Binder substitutions against a Bacillaceae nucleotidyltransferase domain-containing protein

The target was a nucleotidyltransferase domain-containing protein from Bacillaceae.

Target sequence: MSRHELRDHNLPKERDKLLQCILNDLTNDPDVLGIYLGGSLAKGNYDRYSDIDLHIIVSPESRNEFIRNKCVRPRKWGTVLFFEGHPSTPVIVSHFDCFVKVDTFYKEPGELTPLSLAVWIESTL

Starting minibinder sequence: GEITIYLNSNEKKGLYIAIIELPDGREVDLEAKNLSSLFRKIVNFLEDFPGVDVKMEAMKEKLEQYAEPMEKRIERVLAQQ

The predicted pose of the binder on its target:
Amino acid sequence: MSRHELRDHNLPKERDKLLQCILNDLTNDPDVLGIYLGGSLAKGNYDRYSDIDLHIIVSPESRNEFIRNKCVRPRKWGTVLFFEGHPSTPVIVSHFDCFVKVDTFYKEPGELTPLSLAVWIESTL
Amino acid sequence: GEITIYLNSNEKKGLYIAIIELPDGREVDLEAKNLSSLFRKIVNFLEDFPGVDVKMEAMKEKLEQYAEPMEKRIERVLAQQ
């Protein structure tokens, strides 16, 4: 059995563990106003189970601080091998050593639009 | 100390970019016209940089996965079904 097959078999378990760490960190932060997971139809059957599409709603006063620290905070969740993104954007992609990818989006409440493909985990909105 | 690696692309110029932040705050920019060349530069830099604890085998494997085109990933998944 190739190591790719073993890795893919373990991805859902590793993703659930990582998501628990993420939620434990974020739900204890008073500047986090909401958390939801996005779905992507583009990830359908072929990119299954490999990504967490994480949307974090933050207070407007703290938004810039979250963006400034976007490559620091994921290290509380696990070991990051590398990131994708630009330093100044509200988006960062973290590639963890468990081979789970987390796409993180920071938003203010005023940037929300009606969402048809979202799973809300926490909201004080 | 920890190293931070950002992967990026400039689609207009056809360049892939890696920005490596060292523990002392210095930044090293690497670029290449294809991902395999960029990954080779990243790995070479990390192997020659003393005093940094990097999971090199996991890094190499993850970079190979990142470079895999979606079409090849789909074909491999279908072959495993």

Every structure and binding outcome described here came from computation, not from experiment.

The first design made the binder substitutions Glu61Lys + Lys62Ala in helix 2. Glu61 had formed salt bridges with target Arg3 and Arg7, while Lys62 lay against target Leu81, Phe82, His95 and Phe99. Predicted binding deteriorated versus the starting design, which remained the current lead. The variant could not be placed reliably on the target. Charge reversal and lost packing were both plausible causes.

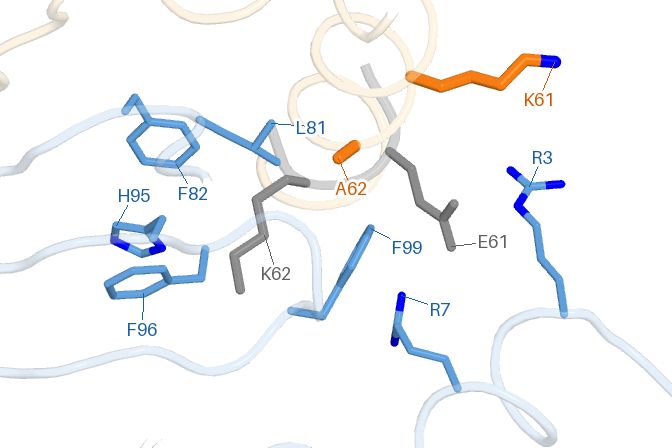
Glu61Lys + Lys62Ala laid onto the earlier pose, with old side chains gray, new ones orange, and target residues, including Arg3, Arg7, Phe82 and Phe99, blue. Only one of the repeated predictions is pictured each time, with dashes for its possible hydrogen bonds; some don't hold up in repeat predictions, and the text doesn't count them.

Lys62Arg + Tyr66Arg changed the same lysine and a helix 2 tyrosine that touched target Phe82, Glu84 and His95. Modelled binding was enhanced, and this became the current lead. Arg62 kept the lysine's packing partners and hydrogen-bonded to target His95, while Arg66 formed salt bridges with target Asp47 and Glu84. Long, positive side chains probably suited this mixed aromatic and acidic surface, though neither substitution was tested alone.

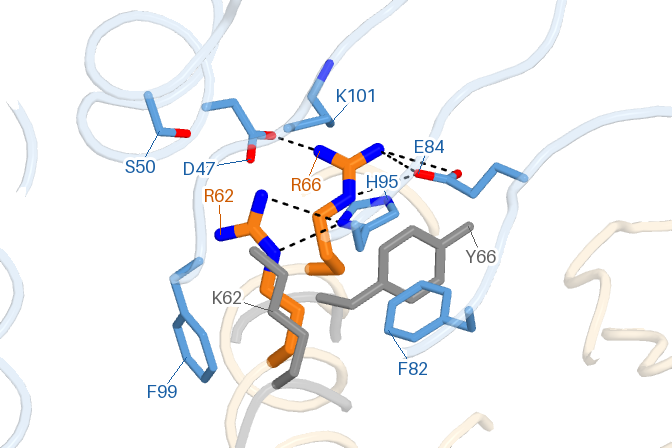
Lys62Arg + Tyr66Arg with target Asp47, Phe82, Glu84, His95 and Phe99.

Glu2Thr replaced a binder loop residue that formed a salt bridge with target Arg75. The predicted complex was about as tight as before, and the substitution was not kept. Thr2 only grazed that arginine, suggesting that the salt bridge contributed little.

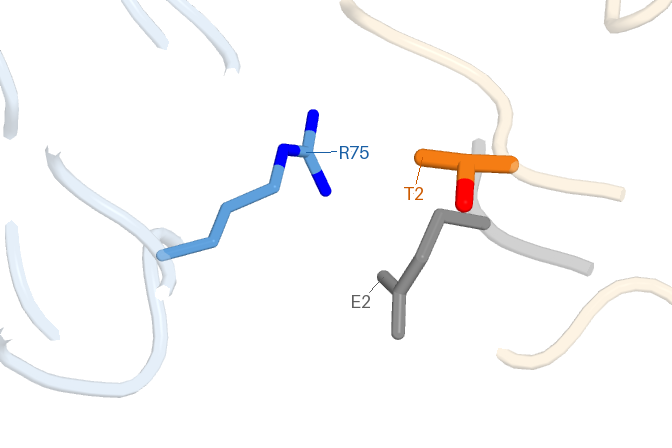
Glu2Thr with target Arg75.

Gln65Lys altered a helix 2 residue that hydrogen-bonded to target His4 and rested on target Phe99. Binding was expected to decrease relative to the current lead. Lys65 retained the Phe99 contact but lost the hydrogen bond. That loss may have mattered, although several contacts elsewhere also shifted.

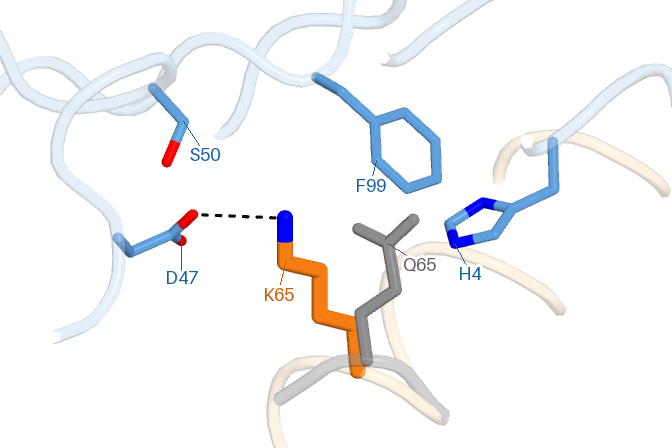
Gln65Lys with target His4, Asp47, Ser50 and Phe99.

Met59Leu exchanged a helix 2 side chain that lay against target Phe82. It strengthened predicted binding and was carried forward. Leu59 reached both Leu81 and Phe82 of the target, and binder Leu7 and Arg66 gained packing against target Glu84. The branched, less flexible leucine probably fitted the hydrophobic patch more snugly.

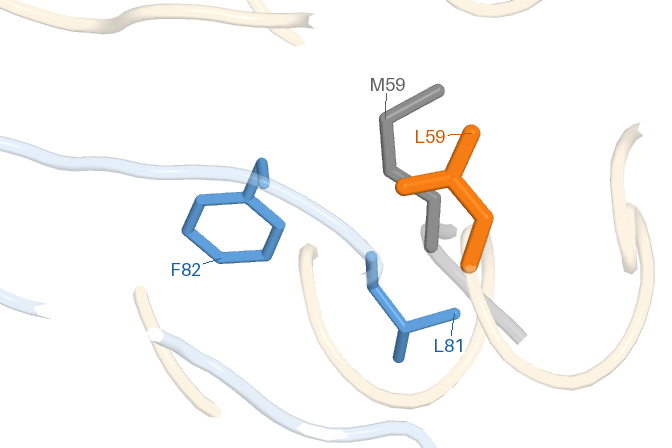
Met59Leu with target Leu81 and Phe82.

Val77Lys changed a helix 3 residue in marginal contact with target Tyr46 and Arg48. The design became a much weaker binder in the prediction. Lys77 found no lasting partner, and binder Arg66 lost contact with target Phe82. These small changes did not explain so large a drop, though lysine may have disturbed the packing of helix 3.

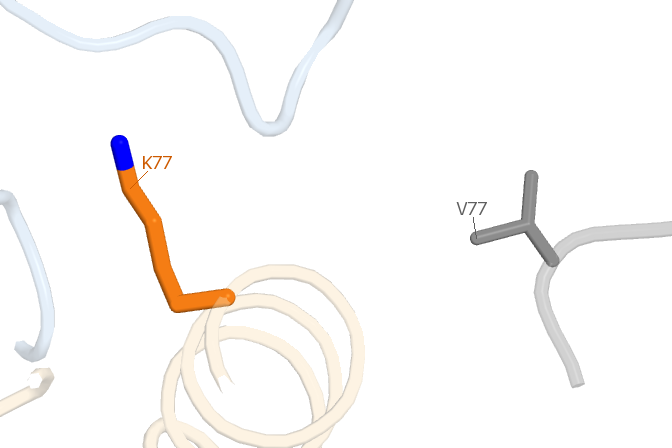
Val77Lys, with the old binder laid onto the new pose and no target residue close enough to draw.

Ile3Glu altered a binder loop residue whose backbone hydrogen-bonded to target Arg75. Computed binding deteriorated sharply versus the current lead. The backbone bond survived, and binder Glu57 even gained a salt bridge with target Arg3, so the contacts offered no explanation. Perhaps isoleucine had supported the binder's own fold.

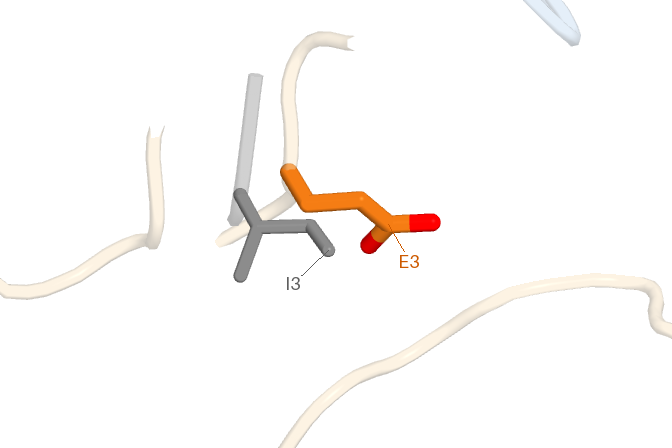
Ile3Glu, with no target residue close enough to draw.

Asn8Thr replaced a strand 1 residue that, in the current lead, simply rested against target His86. Predicted binding was enhanced, and the substitution was kept. Thr8 hydrogen-bonded to target His86 and the backbone of target Gly85. Asparagine had made such bonds in the starting design, so threonine, which favors strands, may have held that geometry more readily.

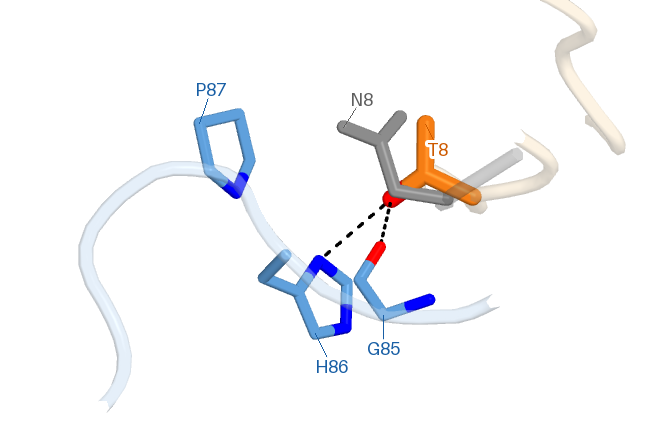
Asn8Thr with target Gly85, His86 and Pro87.

Lys55Arg + Ala58Pro changed a loop lysine that paired with target Asp97 and a helix 2 alanine that touched target Leu81. With both introduced, the modelled complex was far weaker. No dependable binding arrangement emerged. Proline lacks the backbone amide hydrogen used in helical bonding and may have distorted helix 2, but its effect could not be separated from the arginine's.

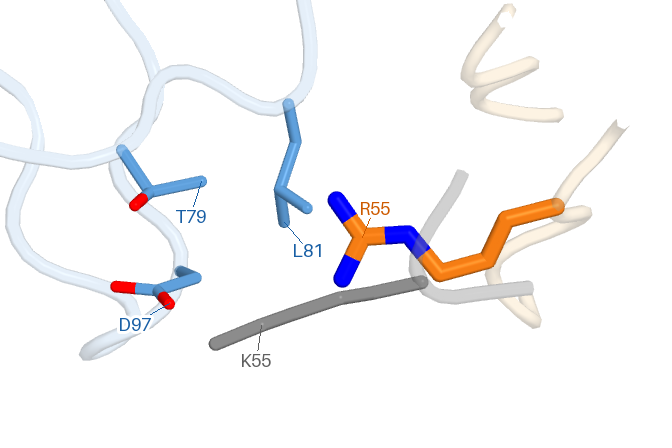
Lys55Arg laid onto the earlier pose, with target Thr79, Leu81 and Asp97.

Glu61Met replaced the helix 2 glutamate, which now hydrogen-bonded to target His4, formed a salt bridge with target Arg7 and touched target Phe99. Binding was expected to stay about level with the current lead, which was retained. Met61 lost the polar bonds but still lay against His4 and Phe99, suggesting that packing could suffice here.

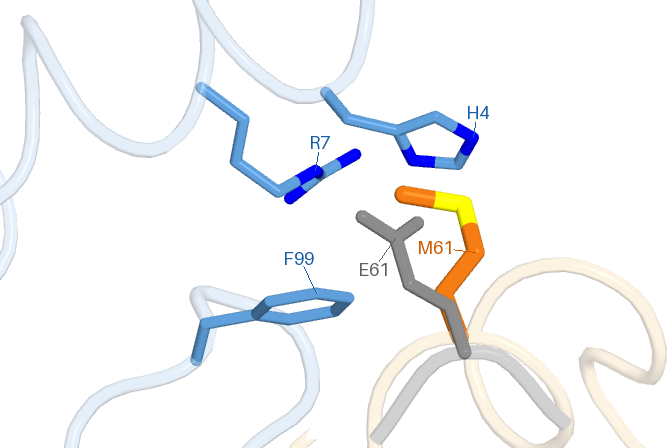
Glu61Met with target His4, Arg7 and Phe99.

Lys55Tyr + Gln65Tyr replaced the loop partner of target Asp97 and a helix 2 neighbor of target Phe99. The pair weakened predicted binding. The binder sat differently, with Tyr55 against target Leu81, Phe82, His95 and Phe99, and Tyr65 against target Tyr49. Tyr55 thus occupied the patch previously used by binder Arg62, apparently in a less favorable overall arrangement.

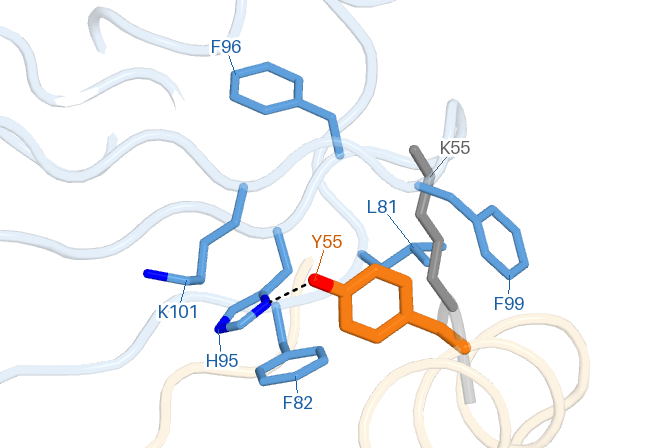
Lys55Tyr, with the old binder laid onto the new pose, beside target Leu81, Phe82, His95 and Phe99.

Ser9Ile enlarged a strand 1 residue that only brushed target His86. The design became a weaker predicted binder. Ile9 made no better contact, while binder Leu59 lost its packing against target Phe82 and binder Arg66 shifted partners. The added bulk may have unsettled the interface indirectly.

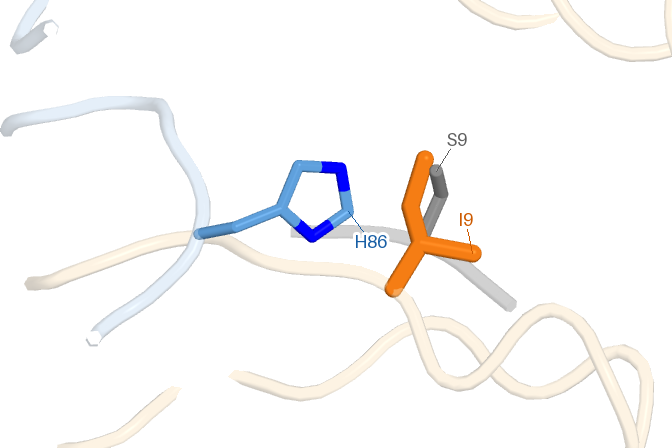
Ser9Ile with target His86.

Tyr6Met + Asp29Glu changed binder strands 1 and 3. Tyr6 had touched target Cys71, Phe83, Gly85, His86, Pro87 and Ile92 and hydrogen-bonded to the target backbone, whereas Asp29 had no persistent target contact. Predicted binding improved over the current lead, and both substitutions were carried forward. Met6 touched only target Phe83 and Pro87, and Glu29 remained unengaged. The contacts did not explain the gain, and neither substitution could be credited alone.

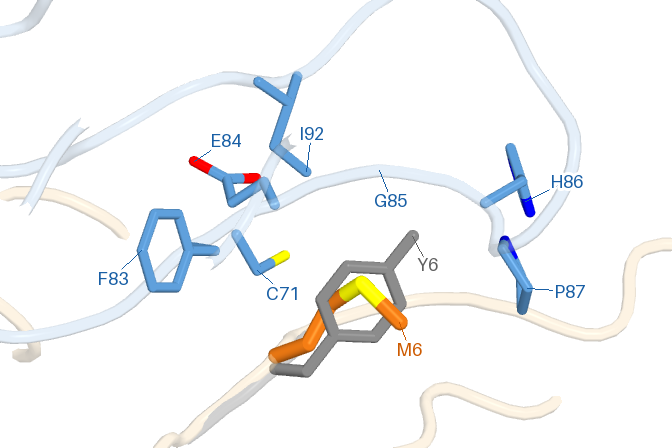
Tyr6Met with target Cys71, Phe83, Gly85, His86, Pro87 and Ile92.

Arg62Met + Arg73Leu replaced the helix 2 arginine that hydrogen-bonded to target His95 and a helix 3 arginine with no stable target partner. Modelled binding was diminished. Met62 kept the same packing partners but lost the hydrogen bond, Leu73 stayed unengaged, and binder Lys55, Ala58 and Leu59 each lost some packing. Position 62 may need a polar tip, although the helix 3 change could also have contributed.

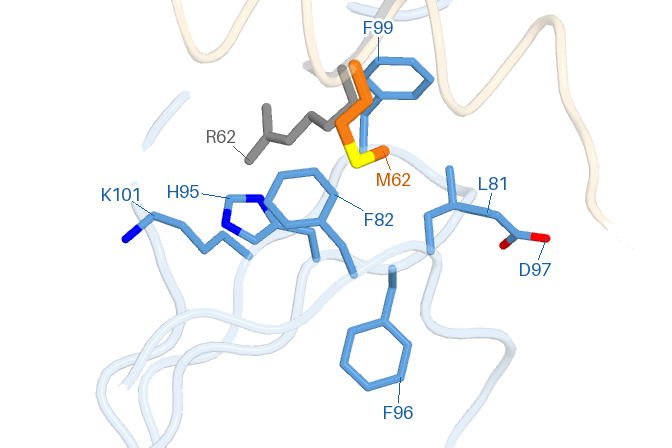
Arg62Met with target Leu81, Phe82, His95, Asp97 and Phe99.

Met6Glu changed the strand 1 residue lying against target Phe83 and Pro87. When it was introduced, the predicted complex was far weaker. Glu6 held no consistent target contact, and binder Thr8 lost its hydrogen bond to target His86. A carboxylate was probably a poor match for a largely nonpolar surface that had accommodated tyrosine and methionine.

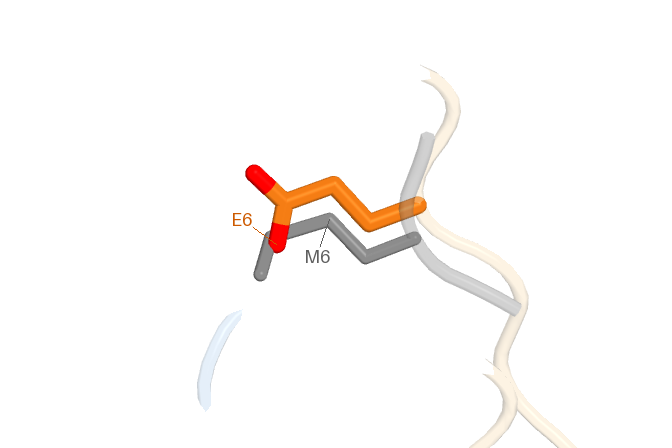
Met6Glu, with the old binder laid onto the new pose and no target residue near enough to draw.

Ser9Ile was tried again, now alongside Met6 and Glu29, with the serine still just grazing target His86. Binding was expected to decrease greatly relative to the current lead. Ile9 only skimmed target Glu84, binder Ile3 and Thr4 lost their hydrogen bonds to target Arg75, and binder Leu7 lost contact with Glu84. The larger side chain may have shifted the seating of strand 1.

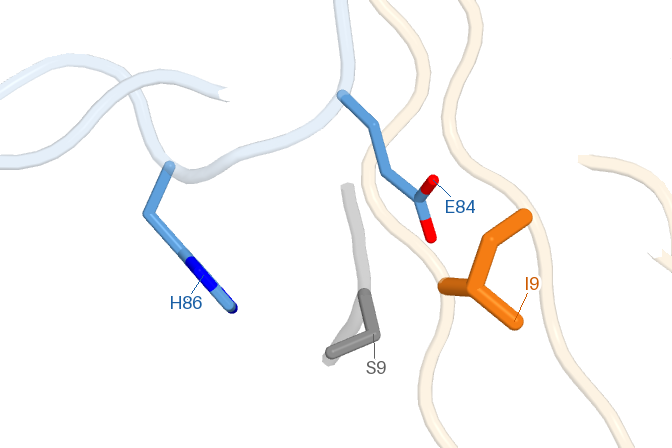
Ser9Ile with target Glu84 and His86.

Gln80Ala shortened a helix 3 residue with no sustained target contact. It left predicted binding essentially unchanged and was not kept. Ala80 was likewise unengaged, consistent with a position that contributed little.

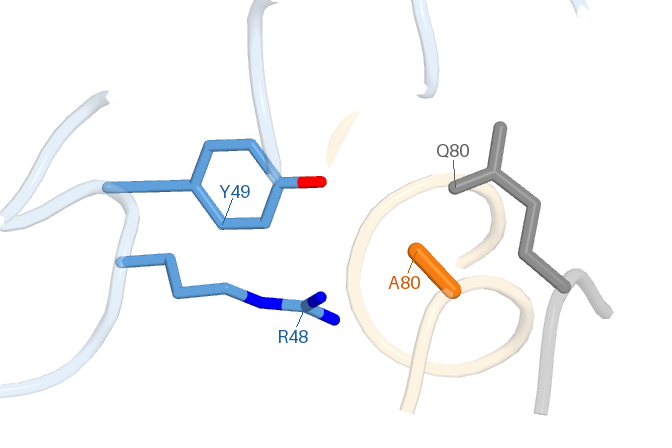
Gln80Ala, with the old binder laid onto the new pose, beside target Arg48 and Tyr49.

Ile5Gln + Arg73Leu changed the unengaged helix 3 arginine and a strand 1 isoleucine that touched target Phe82 and shared a backbone hydrogen bond with target Phe83. The design became a far weaker binder in the prediction, with no trustworthy placement on the target. Lost hydrophobic packing at position 5 was a plausible cause, but Arg73Leu was never tested alone, and both designs containing it fared worse.

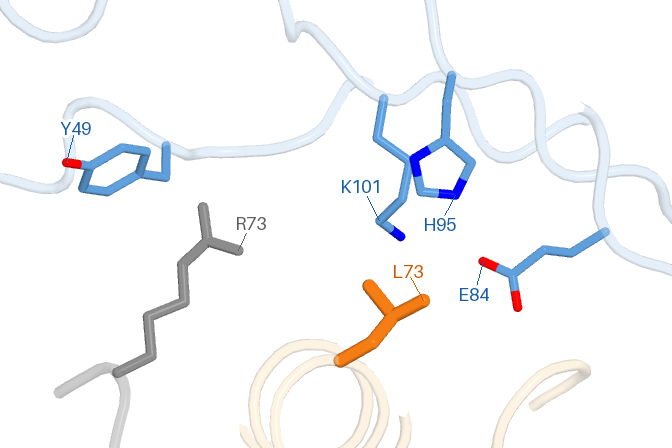
Arg73Leu laid onto the earlier pose, with target Tyr49, Glu84, His95 and Lys101.

The best design overall carried Tyr6Met + Asn8Thr + Asp29Glu + Met59Leu + Lys62Arg + Tyr66Arg. Its predicted binding was far better than that of the starting design, and its interface was modelled with confidence.

Final sequence: GEITIMLTSNEKKGLYIAIIELPDGREVELEAKNLSSLFRKIVNFLEDFPGVDVKMEALKERLEQRAEPMEKRIERVLAQQ

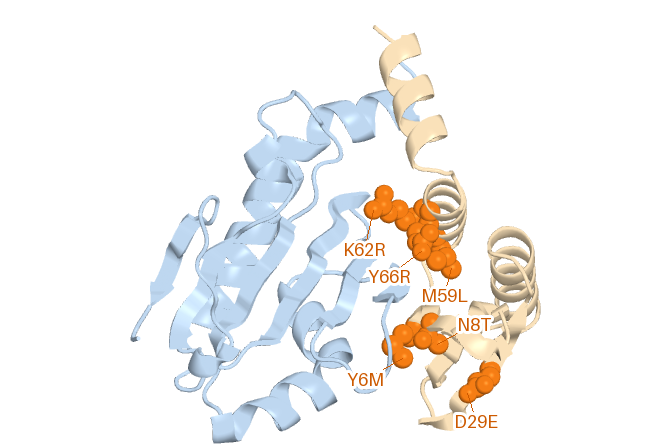
The whole final complex, with the target pale blue, the binder pale orange and side chains that differ from the start as orange spheres.

The predictions favored a binder that paired a strand with the target and laid a helix beside it. Binder Ile5 and Leu7 made backbone hydrogen bonds along target Phe83 to Gly85 and covered target Phe82 with hydrophobic side chains, while binder Ile3 and Thr4 bonded to target Arg75. The preferred strand had an uncharged, largely nonpolar residue at position 6, threonine at 8 and the small serine at 9.

On helix 2, the predictions favored leucine at 59 against target Leu81 and Phe82, together with the arginine pair at 62 and 66, which reached target His95 and Glu84 respectively. Glutamine was preferred at 65, and the preceding loop kept Lys55 opposite target Asp97. Binder positions 2, 61 and 80 each tolerated a replacement.

The substitutions to avoid, by these predictions, were glutamate at binder position 3 or 6, isoleucine at 9, and lysine at 65 or 77. Paired substitutions argued less directly against a polar residue at 5, proline at 58, charge reversal at 61, loss of the long, positive side chain at 62, leucine at 73, and tyrosines at 55 and 65.